# Minibinder design against a Microviridae nonstructural protein

The target is a nonstructural protein from unclassified Microviridae, possibly a single domain of it.

Target sequence: MEPQRKGIYAVRDLVADYILSGLIMENTDAPAIRAFHDALANPQSMLAQHPKDYVLLDLGEINLDTGVIIGATPIIIATGSSWLEQKERAEL

Starting binder sequence: SDEFYKLAIEQLLEVLSEAVARGAPDRVISRLVSHIKRLIEGVEDPEIIRDALRRVEEILARR

All structures here are computed, and effects on binding are judged from those predicted complexes rather than measured.

## 1. Q11K and H35Y

The variant with Q11K and H35Y is predicted to be strongly detrimental. In the starting binder, Q11 on helix 1 lies against target H37 and hydrogen-bonds to S82 and Q86, while H35 on helix 2 hydrogen-bonds to target D29 and D58. The variant has no reliable docked arrangement. Either replacement could upset these polar contacts, and the starting design stays.

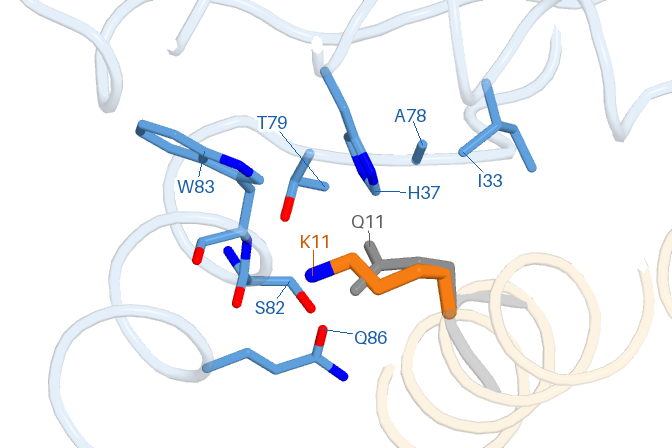
Q11K laid onto the earlier pose near target H37, S82 and Q86, with the old side chain gray, the new one orange and target residues blue. Each close-up shows one of several predicted models, with close polar atoms joined by dashes; some don't hold up in repeat predictions, and the text doesn't count them.

## 2. H35L

H35L is expected to leave the binder holding the target much less tightly. Binder H35 both touches and hydrogen-bonds to target D29 and D58, and with leucine the model finds no convincing complex. Leucine is of similar size but cannot donate a hydrogen bond, so the likely cost is covering acidic groups without giving them a partner. H35 stays.

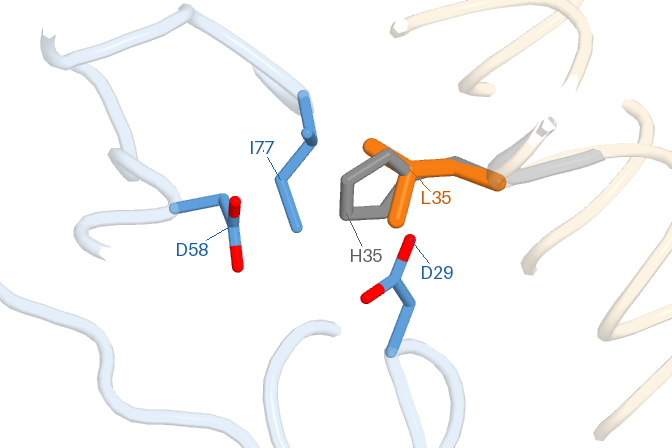
H35L overlaid on the earlier pose, with target D29, D58 and I77.

## 3. Q11Y and L12W

With Q11Y and L12W, the binder shows a large loss in predicted affinity. Binder Q11 supplies the hydrogen bonds to target S82 and Q86, and L12 rests on target I77. Once both are aromatic, the binder has no dependable placement. Adjacent bulky rings may keep helix 1 from seating, though this variant cannot separate their effects. Both replacements are dropped.

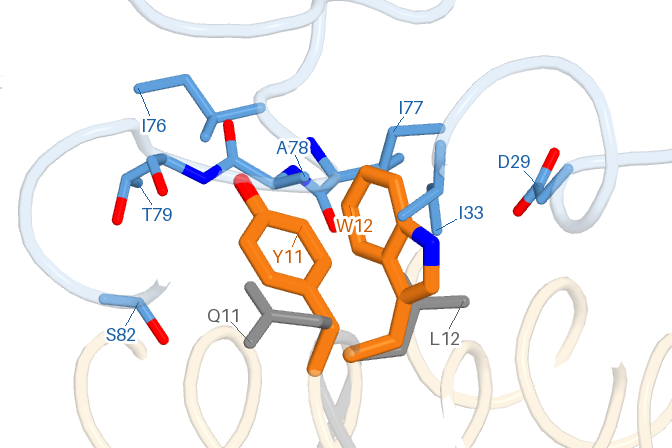
Q11Y and L12W superimposed on the earlier pose, near target I33, I77, A78 and S82.

## 4. Q11E

Following Q11E, the target is predicted to be bound better than by the starting design. Binder E11 keeps the hydrogen bonds to target S82 and Q86 and adds one to the backbone of T79. Its packing moves from target H37 to I33 and A78.

Glutamate has the reach of glutamine, but both of its terminal atoms accept hydrogen bonds. That probably suits a site offering hydroxyl, amide and backbone donors. This variant becomes the best design so far.

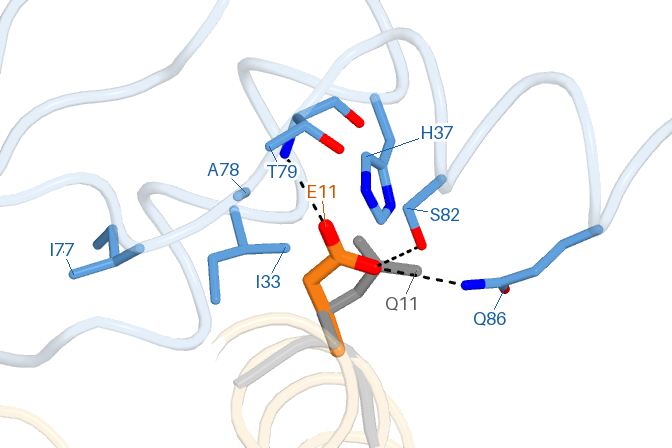
Q11E with target I33, H37, A78, T79, S82 and Q86.

## 5. Y5H

Y5H is judged inconsequential for predicted binding. Binder Y5, near the start of helix 1, leans on target A30, whereas the smaller histidine makes no lasting contact with the target. That packing seems to contribute little in this design. With nothing gained, Y5 stays.

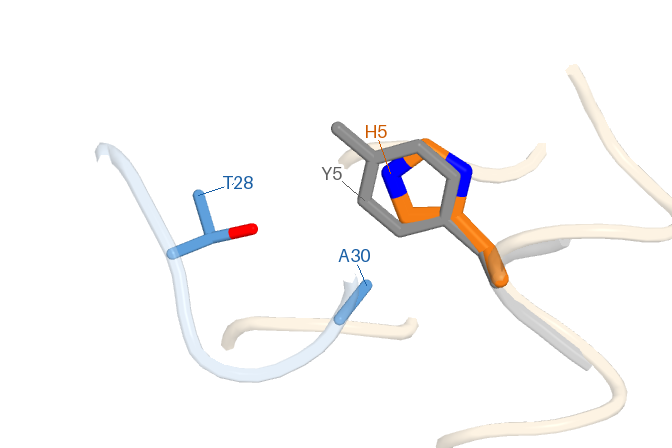
Y5H beside target T28 and A30.

## 6. V15M

V15M probably makes the binder much weaker, going by the model. Binder V15 on helix 1 sits against target I76 and I77, and methionine keeps these contacts while also reaching A78. However, the binder shifts: its F4 leaves target P31, its A8 leaves A30 and its E11 leaves I33. The longer side chain appears to buy a local contact by displacing the rest of the helix, so V15 stays.

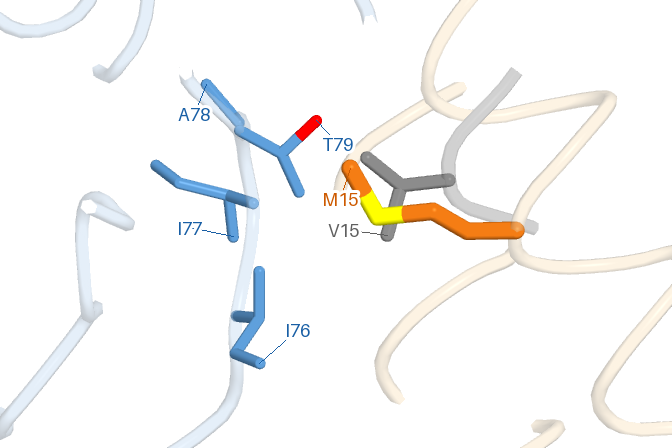
V15M against target I76, I77, A78 and T79.

## 7. E14L

After E14L, predicted affinity is about level with the best design so far. Binder E14 on helix 1 lies close to target E85, a like charge. Leucine removes that pairing and settles against target S82 and Q86. This looks helpful, but the repulsion may be mild in water, and these polar residues may offer little to a hydrophobic side chain. E14 stays.

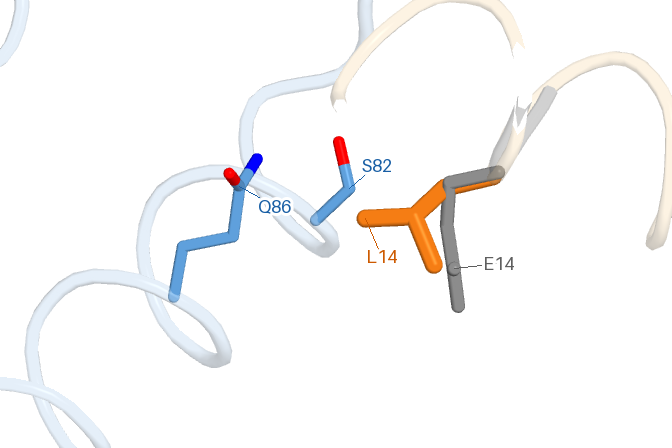
E14L next to target S82 and Q86.

## 8. A8K and E14R

With A8K and E14R, the target is expected to be bound far worse than by the best design so far. Binder A8 lies against target A30 and E14 is near target E85, but the variant yields no trustworthy complex. Arginine could in principle pair with E85, while lysine puts a long, charged chain where only a methyl group sat. Crowding at position 8 is therefore plausible, though not isolated. Neither replacement is kept.

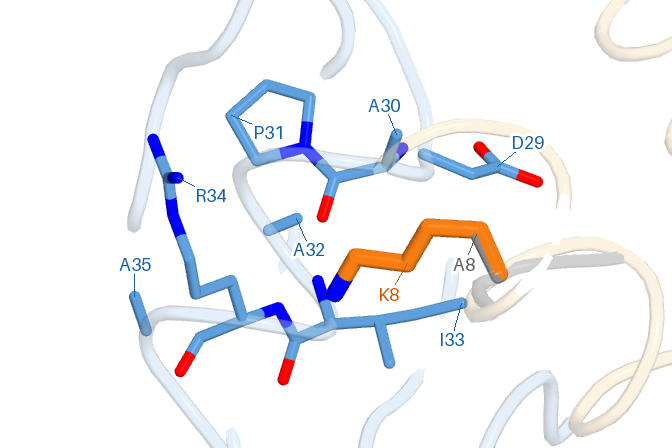
A8K laid onto the earlier pose, near target A30, P31, I33 and R34.

## 9. R31H

The predicted verdict on R31H is little change. Binder R31 on helix 2 forms a salt bridge with target D58, hydrogen-bonds to the backbone of T73 and lies against I75. Histidine still touches I75 and now packs and hydrogen-bonds with D58, but gives up the T73 bond.

Elsewhere, binder H35 stops packing on target D58, and binder L39 leaves D29 and A30. The salt bridge seems replaceable by a hydrogen bond from a compact polar ring, but with no advantage, R31 stays.

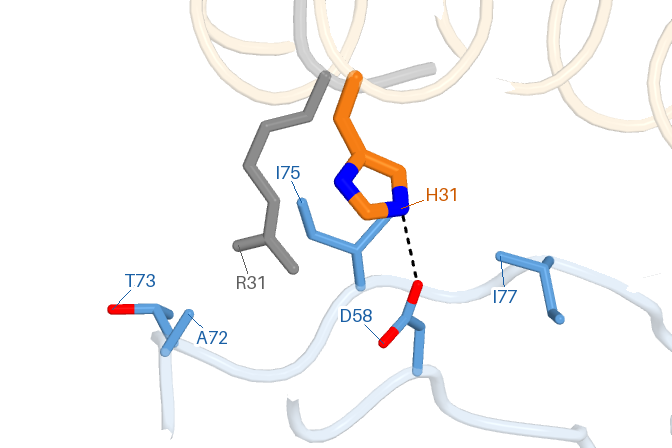
R31H among target D58, T73, I75 and I77.

## 10. R31Y

R31Y is predicted to loosen binding greatly. Like histidine, tyrosine trades the binder's salt bridge for a hydrogen bond to target D58, loses the T73 bond and touches D58 and I75. It also reaches I77. Binder H35 loses its packing on target D58, binder L39 leaves D29, and binder R38 moves away from the like charge of target R5.

These contacts resemble those of the tolerated histidine and do not explain the gap. The larger rigid ring may fit poorly where flexible arginine can adapt. R31 stays.

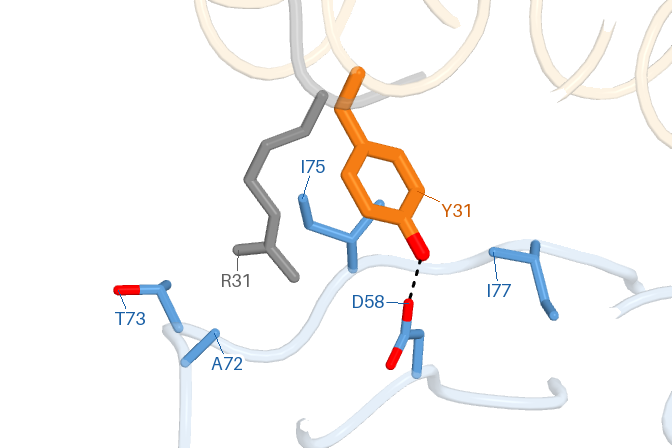
R31Y among target D58, T73, I75 and I77.

## 11. L12W

L12W alone brings a large loss in predicted affinity. In the best design so far, binder L12 nestles against target I33 and I77, and with tryptophan no credible binding mode emerges. The site is hydrophobic but probably too tight for an indole ring. This replacement could by itself account for the loss in variant 3, which leaves the effect of Q11Y unknown. L12 stays.

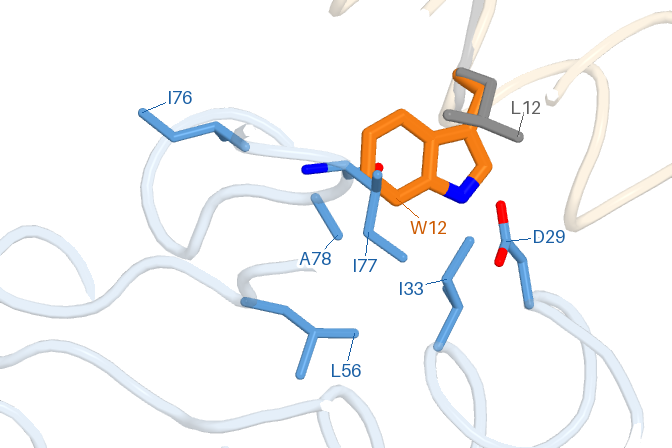
L12W overlaid on the earlier pose, with target D29, I33, L56 and I77.

## 12. F4M

Following F4M, the target is expected to be bound far better than by the best design so far. At the start of helix 1, binder M4 touches the same target residues as phenylalanine did: A30, P31 and R34. Binder Y5 gains a hydrogen bond to target T28, while binder R31 loses its salt bridge to D58 and H35 stops packing on D29.

The contacts alone do not account for so large a gain. Flexible methionine may follow the surface of the target helix better than a rigid ring. F4M is carried forward with Q11E.

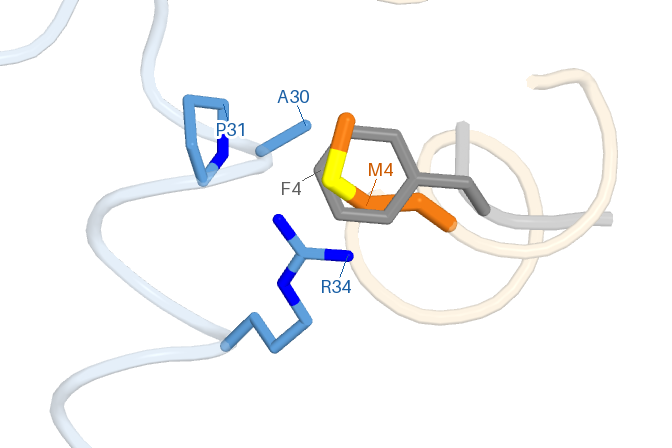
F4M against target A30, P31 and R34.

## 13. L32R

L32R is judged strongly detrimental in the prediction. Binder L32 on helix 2 covers I75 on a target strand, and the arginine variant cannot be placed with confidence. A long, charged side chain is probably a poor match for this nonpolar surface, where it would lose water without finding a partner. L32 stays.

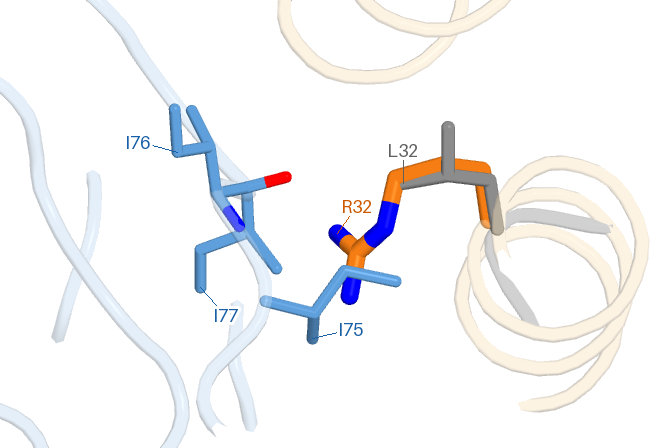
L32R superimposed on the earlier pose, beside target I75, I76 and I77.

## 14. A8G and G42D

Together, A8G and G42D are predicted to tighten binding. Binder A8 packs against target A30 and I33, whereas G8 only grazes I33. On helix 2, binder G42 has no persistent target contact, and D42 just brushes T28. Binder Y5 now packs on target T28 and H35 regains its packing on D29, while binder L12 leaves I33 and H35 loses its hydrogen bond to D58.

Removing a methyl group may let helix 1 settle closer, or aspartate may help near T28. Neither is tested alone, so the credit belongs to the pair, and both join the best design so far.

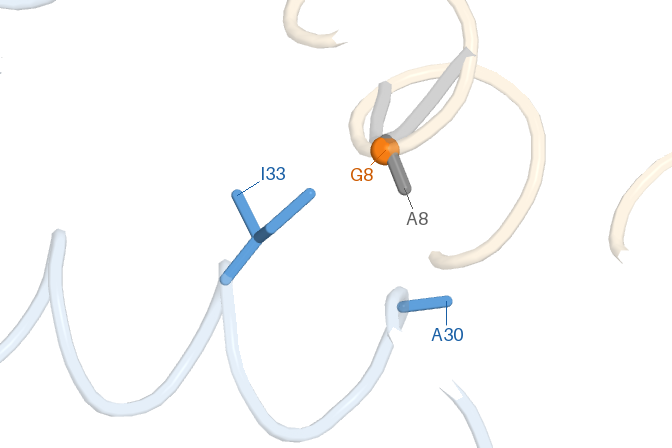
A8G beside target A30 and I33.

## 15. L12M and E14L

After L12M and E14L, predicted affinity falls below that of the best design so far. Binder M12 keeps leucine's contact with target I77 and adds I33. Binder L14 again exchanges the like charge near target E85 for packing on S82 and Q86, while binder H35 loses its packing on D29.

The added contacts do not explain a loss. E14L was neutral alone, which casts suspicion on L12M, but that test used an earlier design. Neither replacement is kept.

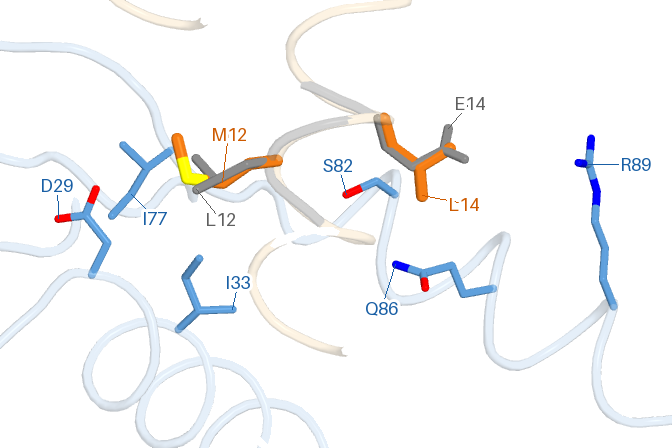
L12M and E14L with target I33, I77, S82 and Q86.

## 16. E11D

With E11D, the target is predicted to be bound far worse. Binder E11 lies against target I33, H37 and A78 and hydrogen-bonds to S82, Q86 and the T79 backbone. With aspartate, no reliable complex forms in the model. The charge is unchanged but the side chain is a carbon shorter, suggesting that reach is essential here, as both glutamine and glutamate provide it. E11 stays.

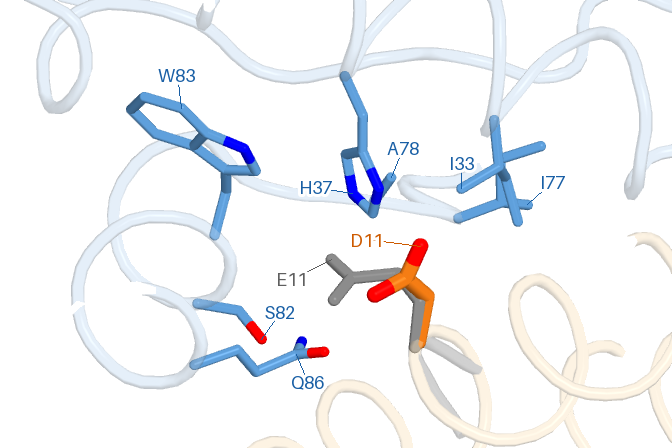
E11D laid onto the earlier pose, near target I33, H37, A78, S82 and Q86.

## 17. M4I and H35Y

The computed verdict on M4I with H35Y is a severe loss. Binder M4 covers target A30, P31 and R34, while H35 hydrogen-bonds to target D29 and packs on D29 and D58. The variant has no well-defined bound position.

Branched isoleucine may fit less well than methionine, and tyrosine may be too long for the acidic site. H35Y also appears in variant 1, but never alone, so its role remains an inference. Both replacements are dropped.

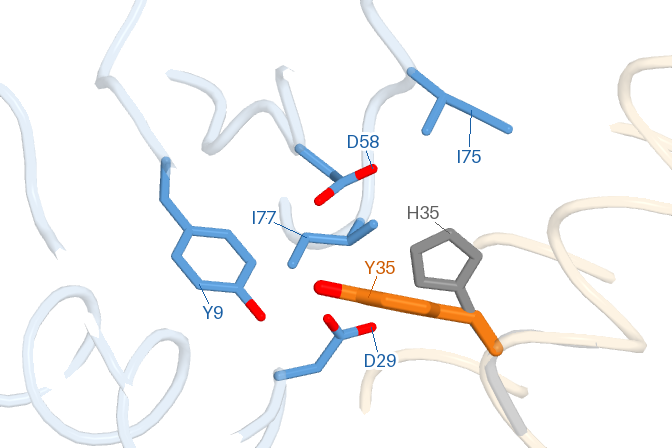
H35Y overlaid on the earlier pose, with target Y9, D29, D58, I75 and I77.

## The resulting design

The best design overall is variant 14, carrying F4M, A8G, Q11E and G42D. It has a confidently modelled interface and is predicted to bind far better than the starting design.

Final binder sequence: SDEMYKLGIEELLEVLSEAVARGAPDRVISRLVSHIKRLIEDVEDPEIIRDALRRVEEILARR

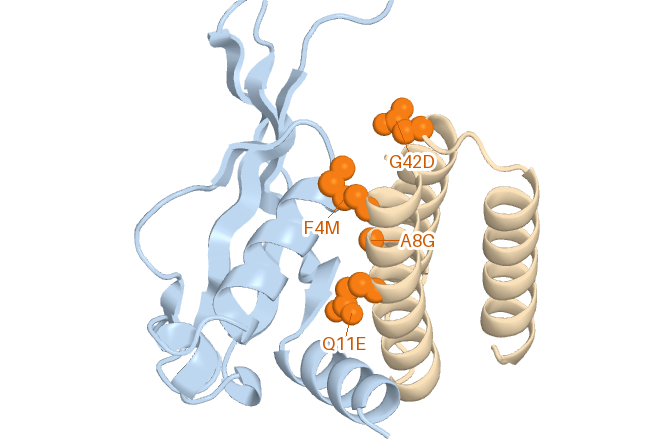
The whole final complex, with the target pale blue, the binder pale orange and side chains that differ from the start as orange spheres.

## What this target wants from a binder

On binder helix 1, the predictions favor glutamate at position 11, long enough to accept hydrogen bonds from target S82, Q86 and the T79 backbone. They favor methionine over phenylalanine at position 4, against target A30, P31 and R34. Position 8 appears to need a very small residue, with glycine supported only alongside D42. Modest hydrophobic side chains suit the target strand spanning I75 to A78: binder L12, V15 and, from helix 2, L32.

Helix 2 also needs polar partners for the target's aspartates, above all histidine at position 35, facing D29 and D58. Position 31 accepts arginine or histidine, and its salt bridge appears dispensable. Binder positions 5 and 14 tolerate the single replacements tried, without predicted benefit.

The predictions argue against extra bulk at binder positions 12 and 15, tyrosine at 31, arginine at 32, leucine at 35 and shortening the acid at 11. Additional contacts alone are a poor guide, since several variants add them and still lose predicted affinity.